# Fitting an antibody to the helices and loop of ribosome-binding factor A

One lysine stood out on this face of ribosome-binding factor A. It projected from a helix into the starting antibody, where aromatic rings lay against its hydrocarbon stem and two aspartates met its charged tip.

The target sequence: MKKKSSRLIRINEEIKKELSNLIRTELKDPRVNPMTTVVNVHTTSDLKHCKVFISVLGNEEDKEETVNALNKASSFIRTEIARLINLRNTPELKFIKDDSIEQSIHMSKIIDEISKKDE

The starting antibody Fv: VH: EVQLVQSGAELKKPGESLKISCKASGYIFTEFFIVWVRQMPGEGLEWMGSIFPGDSDTRYSLSFEGRVTFSVDKSTTTAYLQWSSLKVSDSAIYYCARQTVNLFSPFGFNPWGQGTLVTVSS VL: DIVMTQSPSSLSASVGDRVTITCRASQSVRNALNWYQQKPGKAPKVLIYAASNLQSGIPSRFSGSGSGSHFTLTISSLQPEDFATYYCQETLKLFVATFGQGTKVEIK

Folding the sequences together gives this model.
Amino acid sequence: MKKKSSRLIRINEEIKKELSNLIRTELKDPRVNPMTTVVNVHTTSDLKHCKVFISVLGNEEDKEETVNALNKASSFIRTEIARLINLRNTPELKFIKDDSIEQSIHMSKIIDEISKKDE
Amino acid sequence: EVQLVQSGAELKKPGESLKISCKASGYIFTEFFIVWVRQMPGEGLEWMGSIFPGDSDTRYSLSFEGRVTFSVDKSTTTAYLQWSSLKVSDSAIYYCARQTVNLFSPFGFNPWGQGTLVTVSS
Amino acid sequence: DIVMTQSPSSLSASVGDRVTITCRASQSVRNALNWYQQKPGKAPKVLIYAASNLQSGIPSRFSGSGSGSHFTLTISSLQPEDFATYYCQETLKLFVATFGQGTKVEIK
Repeated sequence: MKKKSSRLIRINEEIKKELSNLIRTELKDPRVNPMTTVVNVHTTSDLKHCKVFISVLGNEEDKEETVNALNKASSFIRTEIARLINLRNTPELKFIKDDSIEQSIHMSKIIDEISKKDE
Repeated sequence: EVQLVQSGAELKKPGESLKISCKASGYIFTEFFIVWVRQMPGEGLEWMGSIFPGDSDTRYSLSFEGRVTFSVDKSTTTAYLQWSSLKVSDSAIYYCARQTVNLFSPFGFNPWGQGTLVTVSS
Repeated sequence: DIVMTQSPSSLSASVGDRVTITCRASQSVRNALNWYQQKPGKAPKVLIYAASNLQSGIPSRFSGSGSGSHFTLTISSLQPEDFATYYCQETLKLFVATFGQGTKVEIK
């Protein structure tokens, strides 16, 4: 269990690093918002699937369009990542709009409310 | 060889339905957009909308929303453009074309089908 | 909606002439601008993508420049096979496109 977690952490870090670099420097297609940032990645323990959380500067429409573009291109992006990371089996990528700040604030409020009730 | 081959010319009357086809070959059909373009007689090119065969995600130009329907058949790698009730003003040449979603490739419309002439007259 | 305006709407030129066609967008499209050539009775074909990149197989006498809202297509030395109608097209947002009205290049 701990060995899988350490390996998974390294895979996630490597994927995040290379995706971030790819989007910043190589992906100059104007159909993707240039202010797109990889926030975090989560790869499944079987190494078959990777959720990629992205942030896009812009309104909700810009976020949705960019996420849609990246997901339609995911097999091509996966191929580029496979070449860069030198992994035998690169996980399938699923790009997801990042709302982690809003979720963190909401979860903090829930935790605070639960703590008050338990007193 | 990447090809888009369209169905033949159509002679129709106002109020009739019509479904024209665009047969794709030489590439993975579900990985590229199919776009539809109208060209009215003596006029320029007009984007009608796009469909992504992989998930059927479809966008219509405001001018065509509610007037036409796009669909695909993945088993025959064929895209369709359909009218429920034709008007004389629908007389035009209709092109299908392909657009890549590969963000590392040229993204112009390429290739194009040969066009389908639709003539609607009483 | 983005409006794409080409000028001139038509022009007459001789073989060997330098031809310049302009395309203006009603708002910035960054470099999401393509150019197409269409001959009578034929489907259009892409010449230039992303404002200035020559499509594979297109002669080097074709070039594109510009960004934002003002773009040009240049043919450095017009050839007999270049008499055609030319269209600019913005593709700033995925799934969506807008063509210019076209520029007809005719033999003088």

All the structures and binding changes described here came from a computer model judging predicted interfaces, and none was measured. Numbering runs sequentially along each chain, without a standard antibody scheme.

That lysine was the target's Lys72, and its helix also presented Ala73, Phe76 and Ile77. Nearby lay a target loop running from Leu27 through Pro30 and Arg31 to Pro34. The heavy chain's CDR-H3 reached between helix and loop, while the light chain approached Pro30 and Arg31. Each trial edited the best design so far, which we will call the reference.

## The tip of CDR-H3 and the target loop

Trial 1 combined heavy-chain Leu103Ser with light-chain Leu92Phe, and the predicted effect was strongly negative. Leu103 had nestled among the target's Leu27, Asp29, Val32 and Ala73, whereas Leu92 had only grazed the loop. The edited antibody could not be placed reliably, so there were no new contacts to inspect. A small polar serine plausibly left a greasy pocket unfilled, though the added ring may also have interfered.

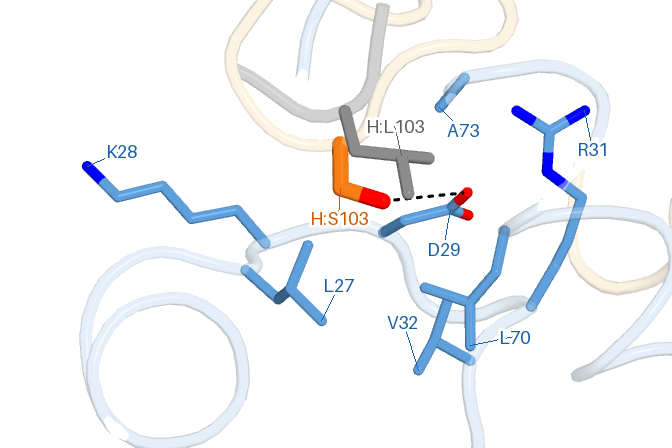
Heavy-chain Leu103Ser near the target's Leu27, Val32 and Ala73, with the old side chain gray, the new one orange and target residues blue. In every panel, a dashed line is a polar contact in that particular model; the text counts only contacts that most of the models share.

Trial 2 made heavy-chain Gln99Glu and light-chain Thr91Trp, for a predicted gain. Both original residues had scarcely reached the target's Arg31. Now the glutamate formed a salt bridge with it, and the tryptophan lay against both Pro30 and Arg31. An acid suits an arginine's charge, and a broad aromatic face suits its flat end as well as a proline ring, so either edit could have helped. Heavy-chain Phe107 lost its loop contacts, while heavy-chain Leu103 gained backbone hydrogen bonds to the target's Lys28 and Asp29. This design became the reference.

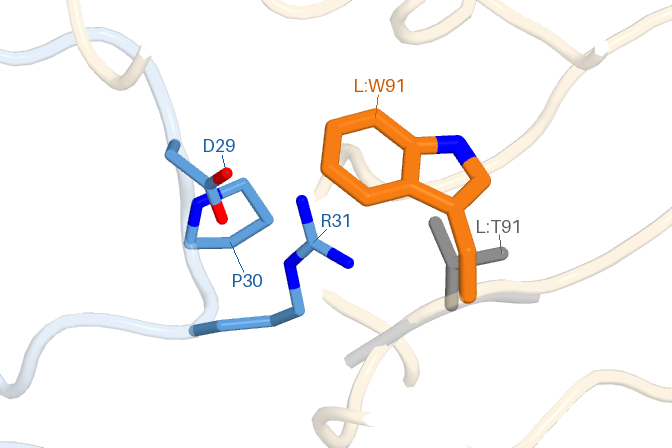
Light-chain Thr91Trp beside the target's Asp29, Pro30 and Arg31.

## Around the target's Arg31 and along the helix

With heavy-chain Glu31Lys and light-chain Trp91Asn, trial 3 was expected to be a weaker binder. Glu31, in CDR-H1, had hydrogen-bonded to the target's Ser75; lysine merely rested against Ser75 and Phe76. Asparagine, far smaller than tryptophan, hardly reached the target's Arg31, and light-chain Arg30 also stopped packing on the target's Pro30. The design had given up both a polar bond and ring packing, and it was set aside.

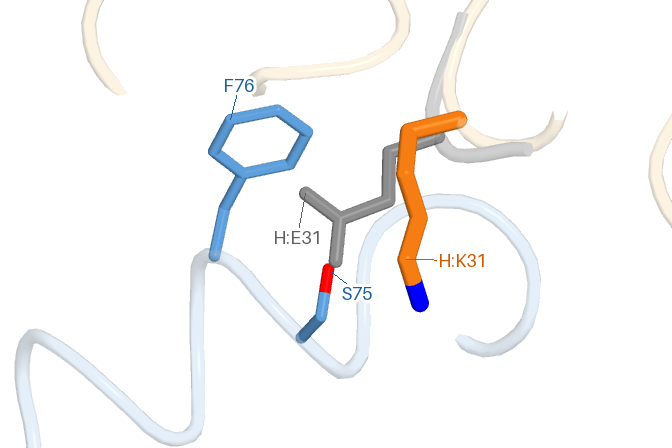
Heavy-chain Glu31Lys next to the target's Ser75 and Phe76.

Trial 4 paired heavy-chain Phe52Glu with light-chain Trp91Lys and was predicted to be severely damaging. In CDR-H2, the glutamate kept the phenylalanine's contact with the target's Lys72 and added a salt bridge. The new lysine, however, put a positive charge close to the target's Arg31, where the tryptophan had packed. Repulsion and lost packing were likely contributors, and the hydrogen bond to the target's Ser75 disappeared too. Neither edit was kept.

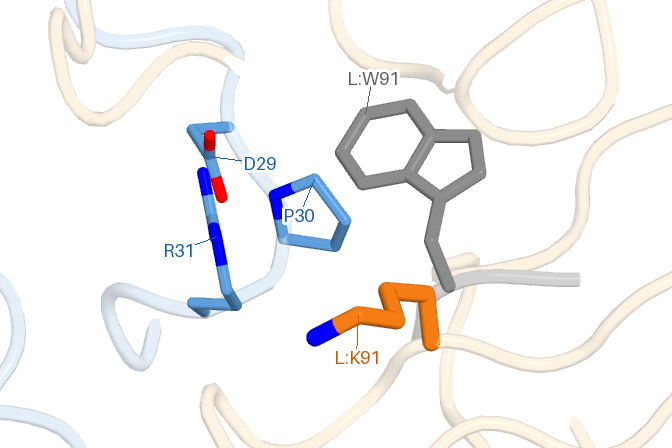
Light-chain Trp91Lys beside the target's Pro30 and Arg31.

Heavy-chain Glu31Ile and light-chain Trp91Glu, in trial 5, brought a predicted loss. Isoleucine touched the target's Phe76 but could not hydrogen-bond to Ser75. The glutamate might have seemed a natural partner for the target's Arg31, yet it made only glancing contact and no salt bridge. Together with the asparagine and lysine variants, this suggested that light-chain position 91 needed a ring more than a charge. The reference stayed as it was.

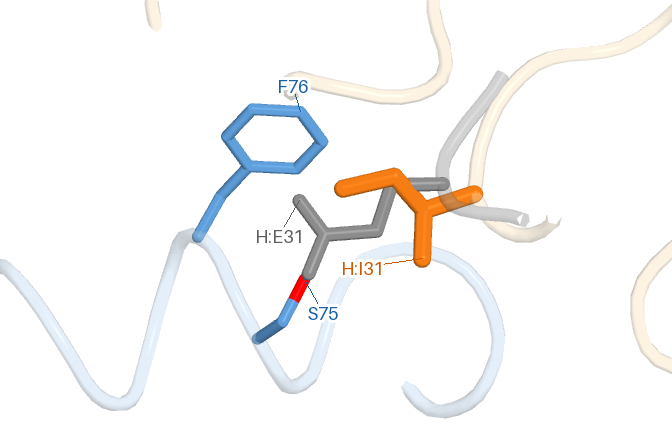
Heavy-chain Glu31Ile next to the target's Ser75 and Phe76.

## The surroundings of the target's Lys72

Trial 6, heavy-chain Asp57Tyr with light-chain Lys93Met, was far inferior by the score. Asp57 had formed a salt bridge with the target's Lys72, while Lys93 had only brushed the target's Arg31 in the reference. The model found no dependable arrangement for the new complex. Removing one of the target lysine's acidic partners was a plausible cause, but the two edits could not be separated, and both were dropped.

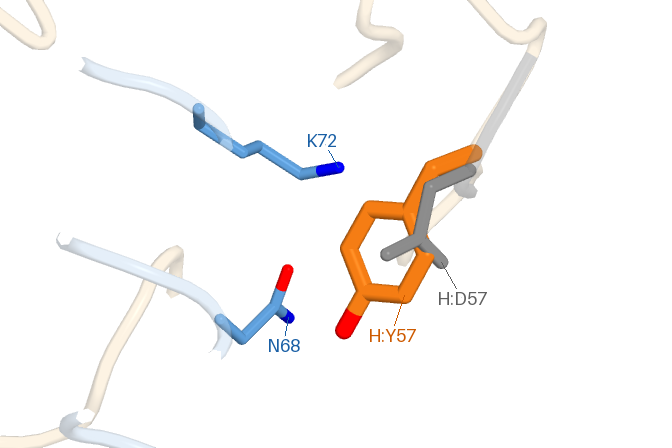
Heavy-chain Asp57Tyr near the target's Asn68 and Lys72.

In trial 7, heavy-chain Phe52Glu and Val101Tyr had a negative predicted effect. The glutamate again made a salt bridge to the target's Lys72. Valine had fitted against the target's Lys72, Ala73 and Phe76, but tyrosine retained only Lys72, and heavy-chain Phe32 and Phe33 lost their packing on the helix. The larger ring may have pushed the surfaces apart. Even a new salt bridge from light-chain Arg30 to the target's Asp62 did not make this design worth keeping.

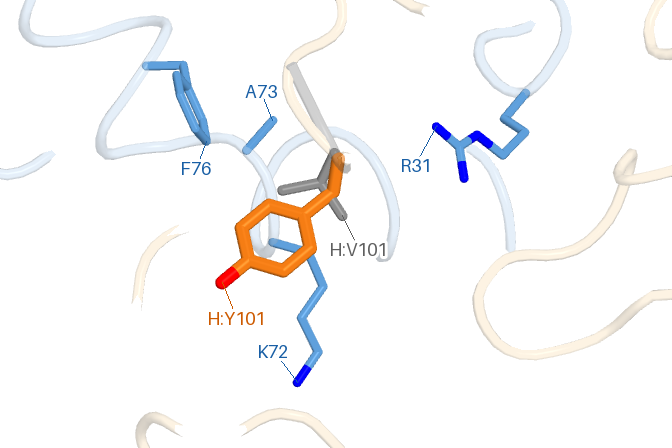
Heavy-chain Val101Tyr among the target's Arg31, Lys72, Ala73 and Phe76.

## Side chains on either flank of CDR-H3

Trial 8 introduced light-chain Arg30Ile and Trp91Tyr, which were predicted to be tolerated, with little change either way. Tyrosine covered the target's Pro30 and Arg31 as tryptophan had, supporting the idea that an aromatic face mattered there. Isoleucine gave up the arginine's hydrogen bond to the backbone of the target's Pro30 and most of its packing, so those contacts appeared dispensable in this setting. With no clear gain, the reference stood.

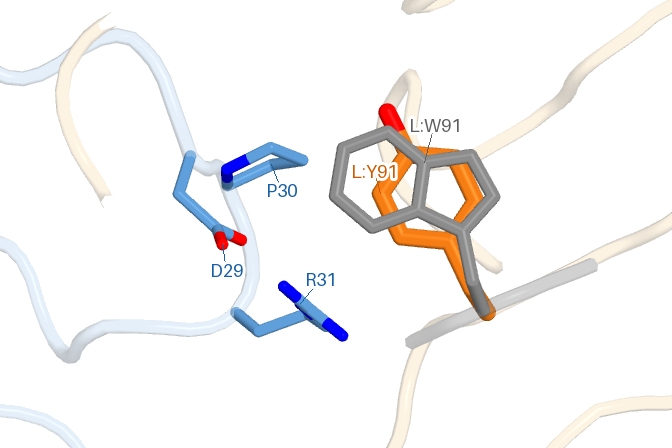
Light-chain Trp91Tyr beside the target's Pro30 and Arg31.

Heavy-chain Asp57Tyr and Phe104Met made trial 9 inferior by the score. Tyrosine still lay against the target's Lys72, but the salt bridge was gone. Phe104 had occupied a patch formed by the target's Leu22, Glu26, Leu27, Ile77 and Glu80. Methionine kept most of these, exchanging Ile77 for Phe76, though a flexible chain may fill such a space less well than a rigid ring. The backbone hydrogen bond from heavy-chain Thr100 to the target's Arg31 also vanished. The pair was discarded.

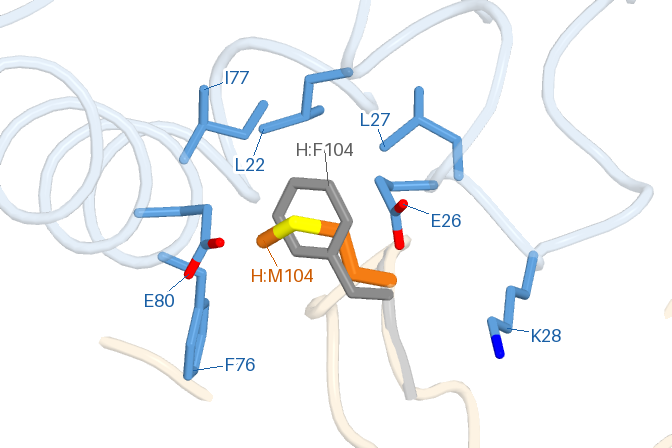
Heavy-chain Phe104Met amid the target's Leu22, Leu27, Phe76 and Ile77.

## CDR-H3 between helix and loop

Trial 10 made heavy-chain Thr100Ser and Val101Ile, and the predicted gain was large. Serine preserved the backbone hydrogen bond to the target's Arg31, and isoleucine met the same Lys72, Ala73 and Phe76 as valine. The unchanged contacts did not explain so big an effect. Perhaps one more carbon filled the space against the helix better, or one fewer next door let CDR-H3 settle. Both edits entered the reference.

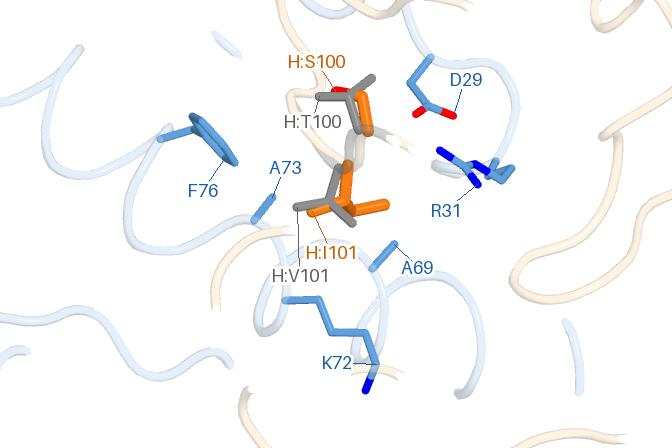
Heavy-chain Val101Ile and Thr100Ser near the target's Arg31, Lys72, Ala73 and Phe76.

Trial 11, heavy-chain Leu103Val with light-chain Phe95Leu, was predicted to be advantageous. Valine kept the backbone hydrogen bonds and most of the leucine's pocket, trading the target's Leu70 for Ile77. Unlike the serine tried earlier, it shortened the side chain while keeping it hydrophobic. Light-chain Leu95 no longer held the phenylalanine's contact with the target's Lys72, and heavy-chain Ile101 left the target's Phe76. The contacts offered no clear reason for the gain, but both edits were carried forward.

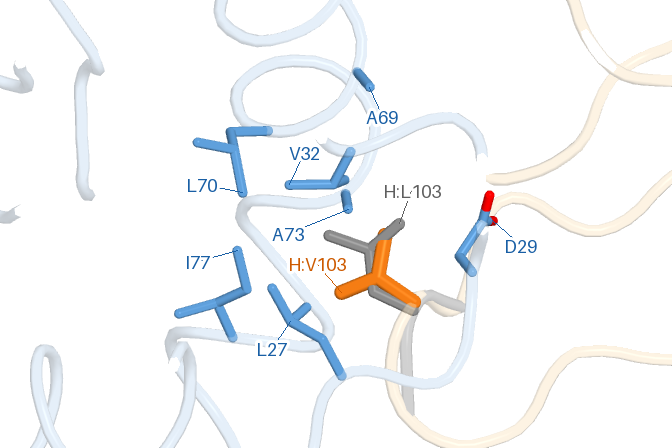
Heavy-chain Leu103Val among the target's Leu27, Val32, Leu70, Ala73 and Ile77.

With heavy-chain Phe52Trp and Ile101Phe, trial 12 was expected to be a much weaker binder. Tryptophan packed on the target's Lys72 as before. Phe101 kept the isoleucine's contacts with the target's Ala69, Lys72 and Ala73 and extended to Asp29 and Arg31. Touching more residues may have meant crowding here, since both rings tried at position 101 came in poorer designs, although each was accompanied by an edit at position 52. The reference was retained.

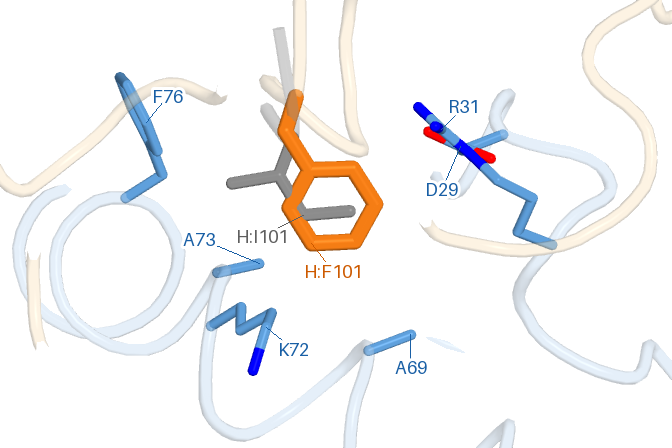
Heavy-chain Ile101Phe among the target's Asp29, Arg31, Ala69, Lys72 and Ala73.

For heavy-chain Phe104Leu and Pro106Ser, in trial 13, the predicted effect was negative. Leucine touched only the target's Glu26 and Glu80, losing the hydrophobic Leu22, Leu27 and Ile77 that the ring had reached. Serine lost the proline's contact with the target's Lys28 and may also have loosened CDR-H3. Both changes thinned the packing, and neither was adopted.

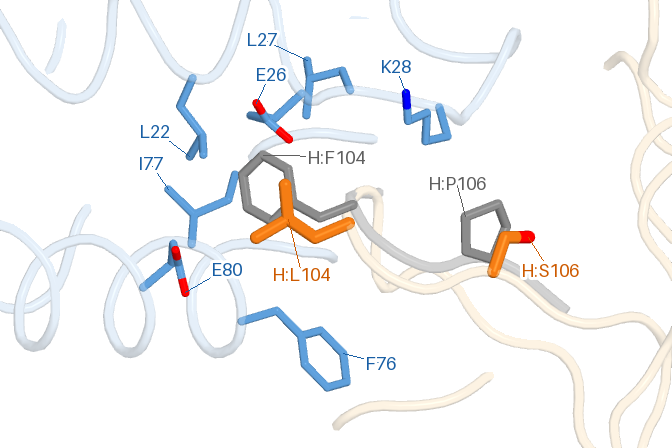
Heavy-chain Phe104Leu and Pro106Ser near the target's Leu22, Glu26, Leu27, Lys28, Ile77 and Glu80.

## The target's Phe76 and Pro30

Trial 14 combined heavy-chain Asn102Trp with light-chain Arg30Phe, for a large predicted loss. Asparagine had touched only the target's Phe76, whereas tryptophan spread onto Ala73 and Ile77. Meanwhile heavy-chain Val103 lost the target's Ile77 and heavy-chain Pro106 lost Lys28, suggesting that the big ring displaced its neighbours. The new phenylalanine gave up the arginine's hydrogen bond and packing, and only skimmed the target's Pro30. Isoleucine had done much the same in a tolerated design, which pointed toward the tryptophan without proving it responsible. Both edits were rejected.

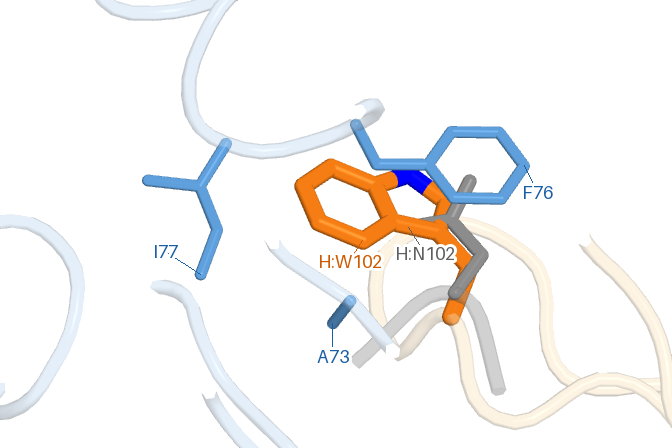
Heavy-chain Asn102Trp against the target's Ala73, Phe76 and Ile77.

Light-chain Arg30Lys and Leu92Ile, in trial 15, had an essentially neutral predicted effect. Lysine still packed on the target's Pro30 but lost the hydrogen bond and the contact with Pro34. Isoleucine moved into closer contact with Pro30 than leucine had, while light-chain Ala32 lost its own. These small exchanges seemed to cancel, leaving the reference in place.

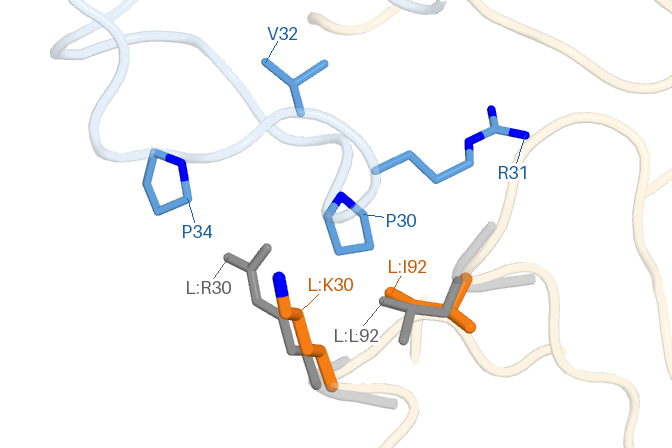
Light-chain Arg30Lys and Leu92Ile near the target's Pro30, Arg31 and Pro34.

## What this target wants from a binder

The best design was the one from trial 11, predicted with a confident interface and expected to bind far more strongly than the start. It carried heavy-chain Gln99Glu, Thr100Ser, Val101Ile and Leu103Val, with light-chain Thr91Trp and Phe95Leu.

Its sequence: VH: EVQLVQSGAELKKPGESLKISCKASGYIFTEFFIVWVRQMPGEGLEWMGSIFPGDSDTRYSLSFEGRVTFSVDKSTTTAYLQWSSLKVSDSAIYYCARESINVFSPFGFNPWGQGTLVTVSS VL: DIVMTQSPSSLSASVGDRVTITCRASQSVRNALNWYQQKPGKAPKVLIYAASNLQSGIPSRFSGSGSGSHFTLTISSLQPEDFATYYCQEWLKLLVATFGQGTKVEIK

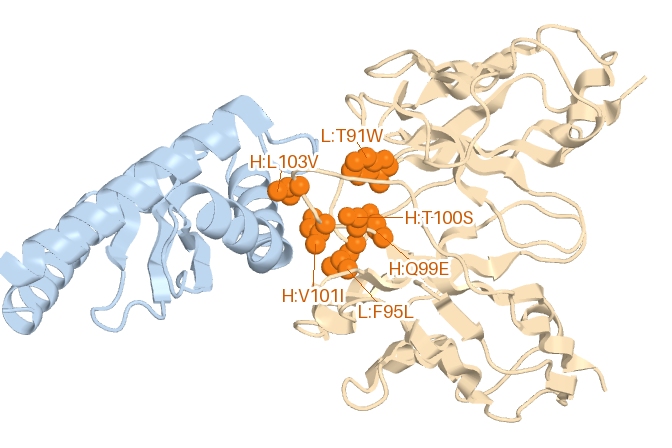
The whole final complex, with the target pale blue, the antibody pale orange and side chains that differ from the start as orange spheres.

Because the edits came in pairs, the preferences at single positions remained inferences. At the target's Pro30 and Arg31, the predictions favored an acid at heavy-chain 99 and an aromatic ring, tryptophan or tyrosine, at light-chain 91. Around the target's Lys72, they favored keeping heavy-chain Phe52 against the stem and heavy-chain Asp57 at the charge, beside the unedited Asp55. Designs that kept heavy-chain Glu31 for the target's Ser75 also fared better than those that replaced it.

Between helix and loop, the predictions favored a closely fitted CDR-H3: serine at heavy-chain 100, branched hydrophobic side chains at 101 and 103, the modest asparagine at 102, a phenylalanine at 104 to reach the target's Leu22, Leu27 and Ile77, and proline at 106. Light-chain 30, at the edge, allowed more freedom.

They argued against large rings at heavy-chain 101 and 102, a small polar residue at heavy-chain 103, and polar or charged replacements for the ring at light-chain 91, above all a positive charge facing the target's Arg31.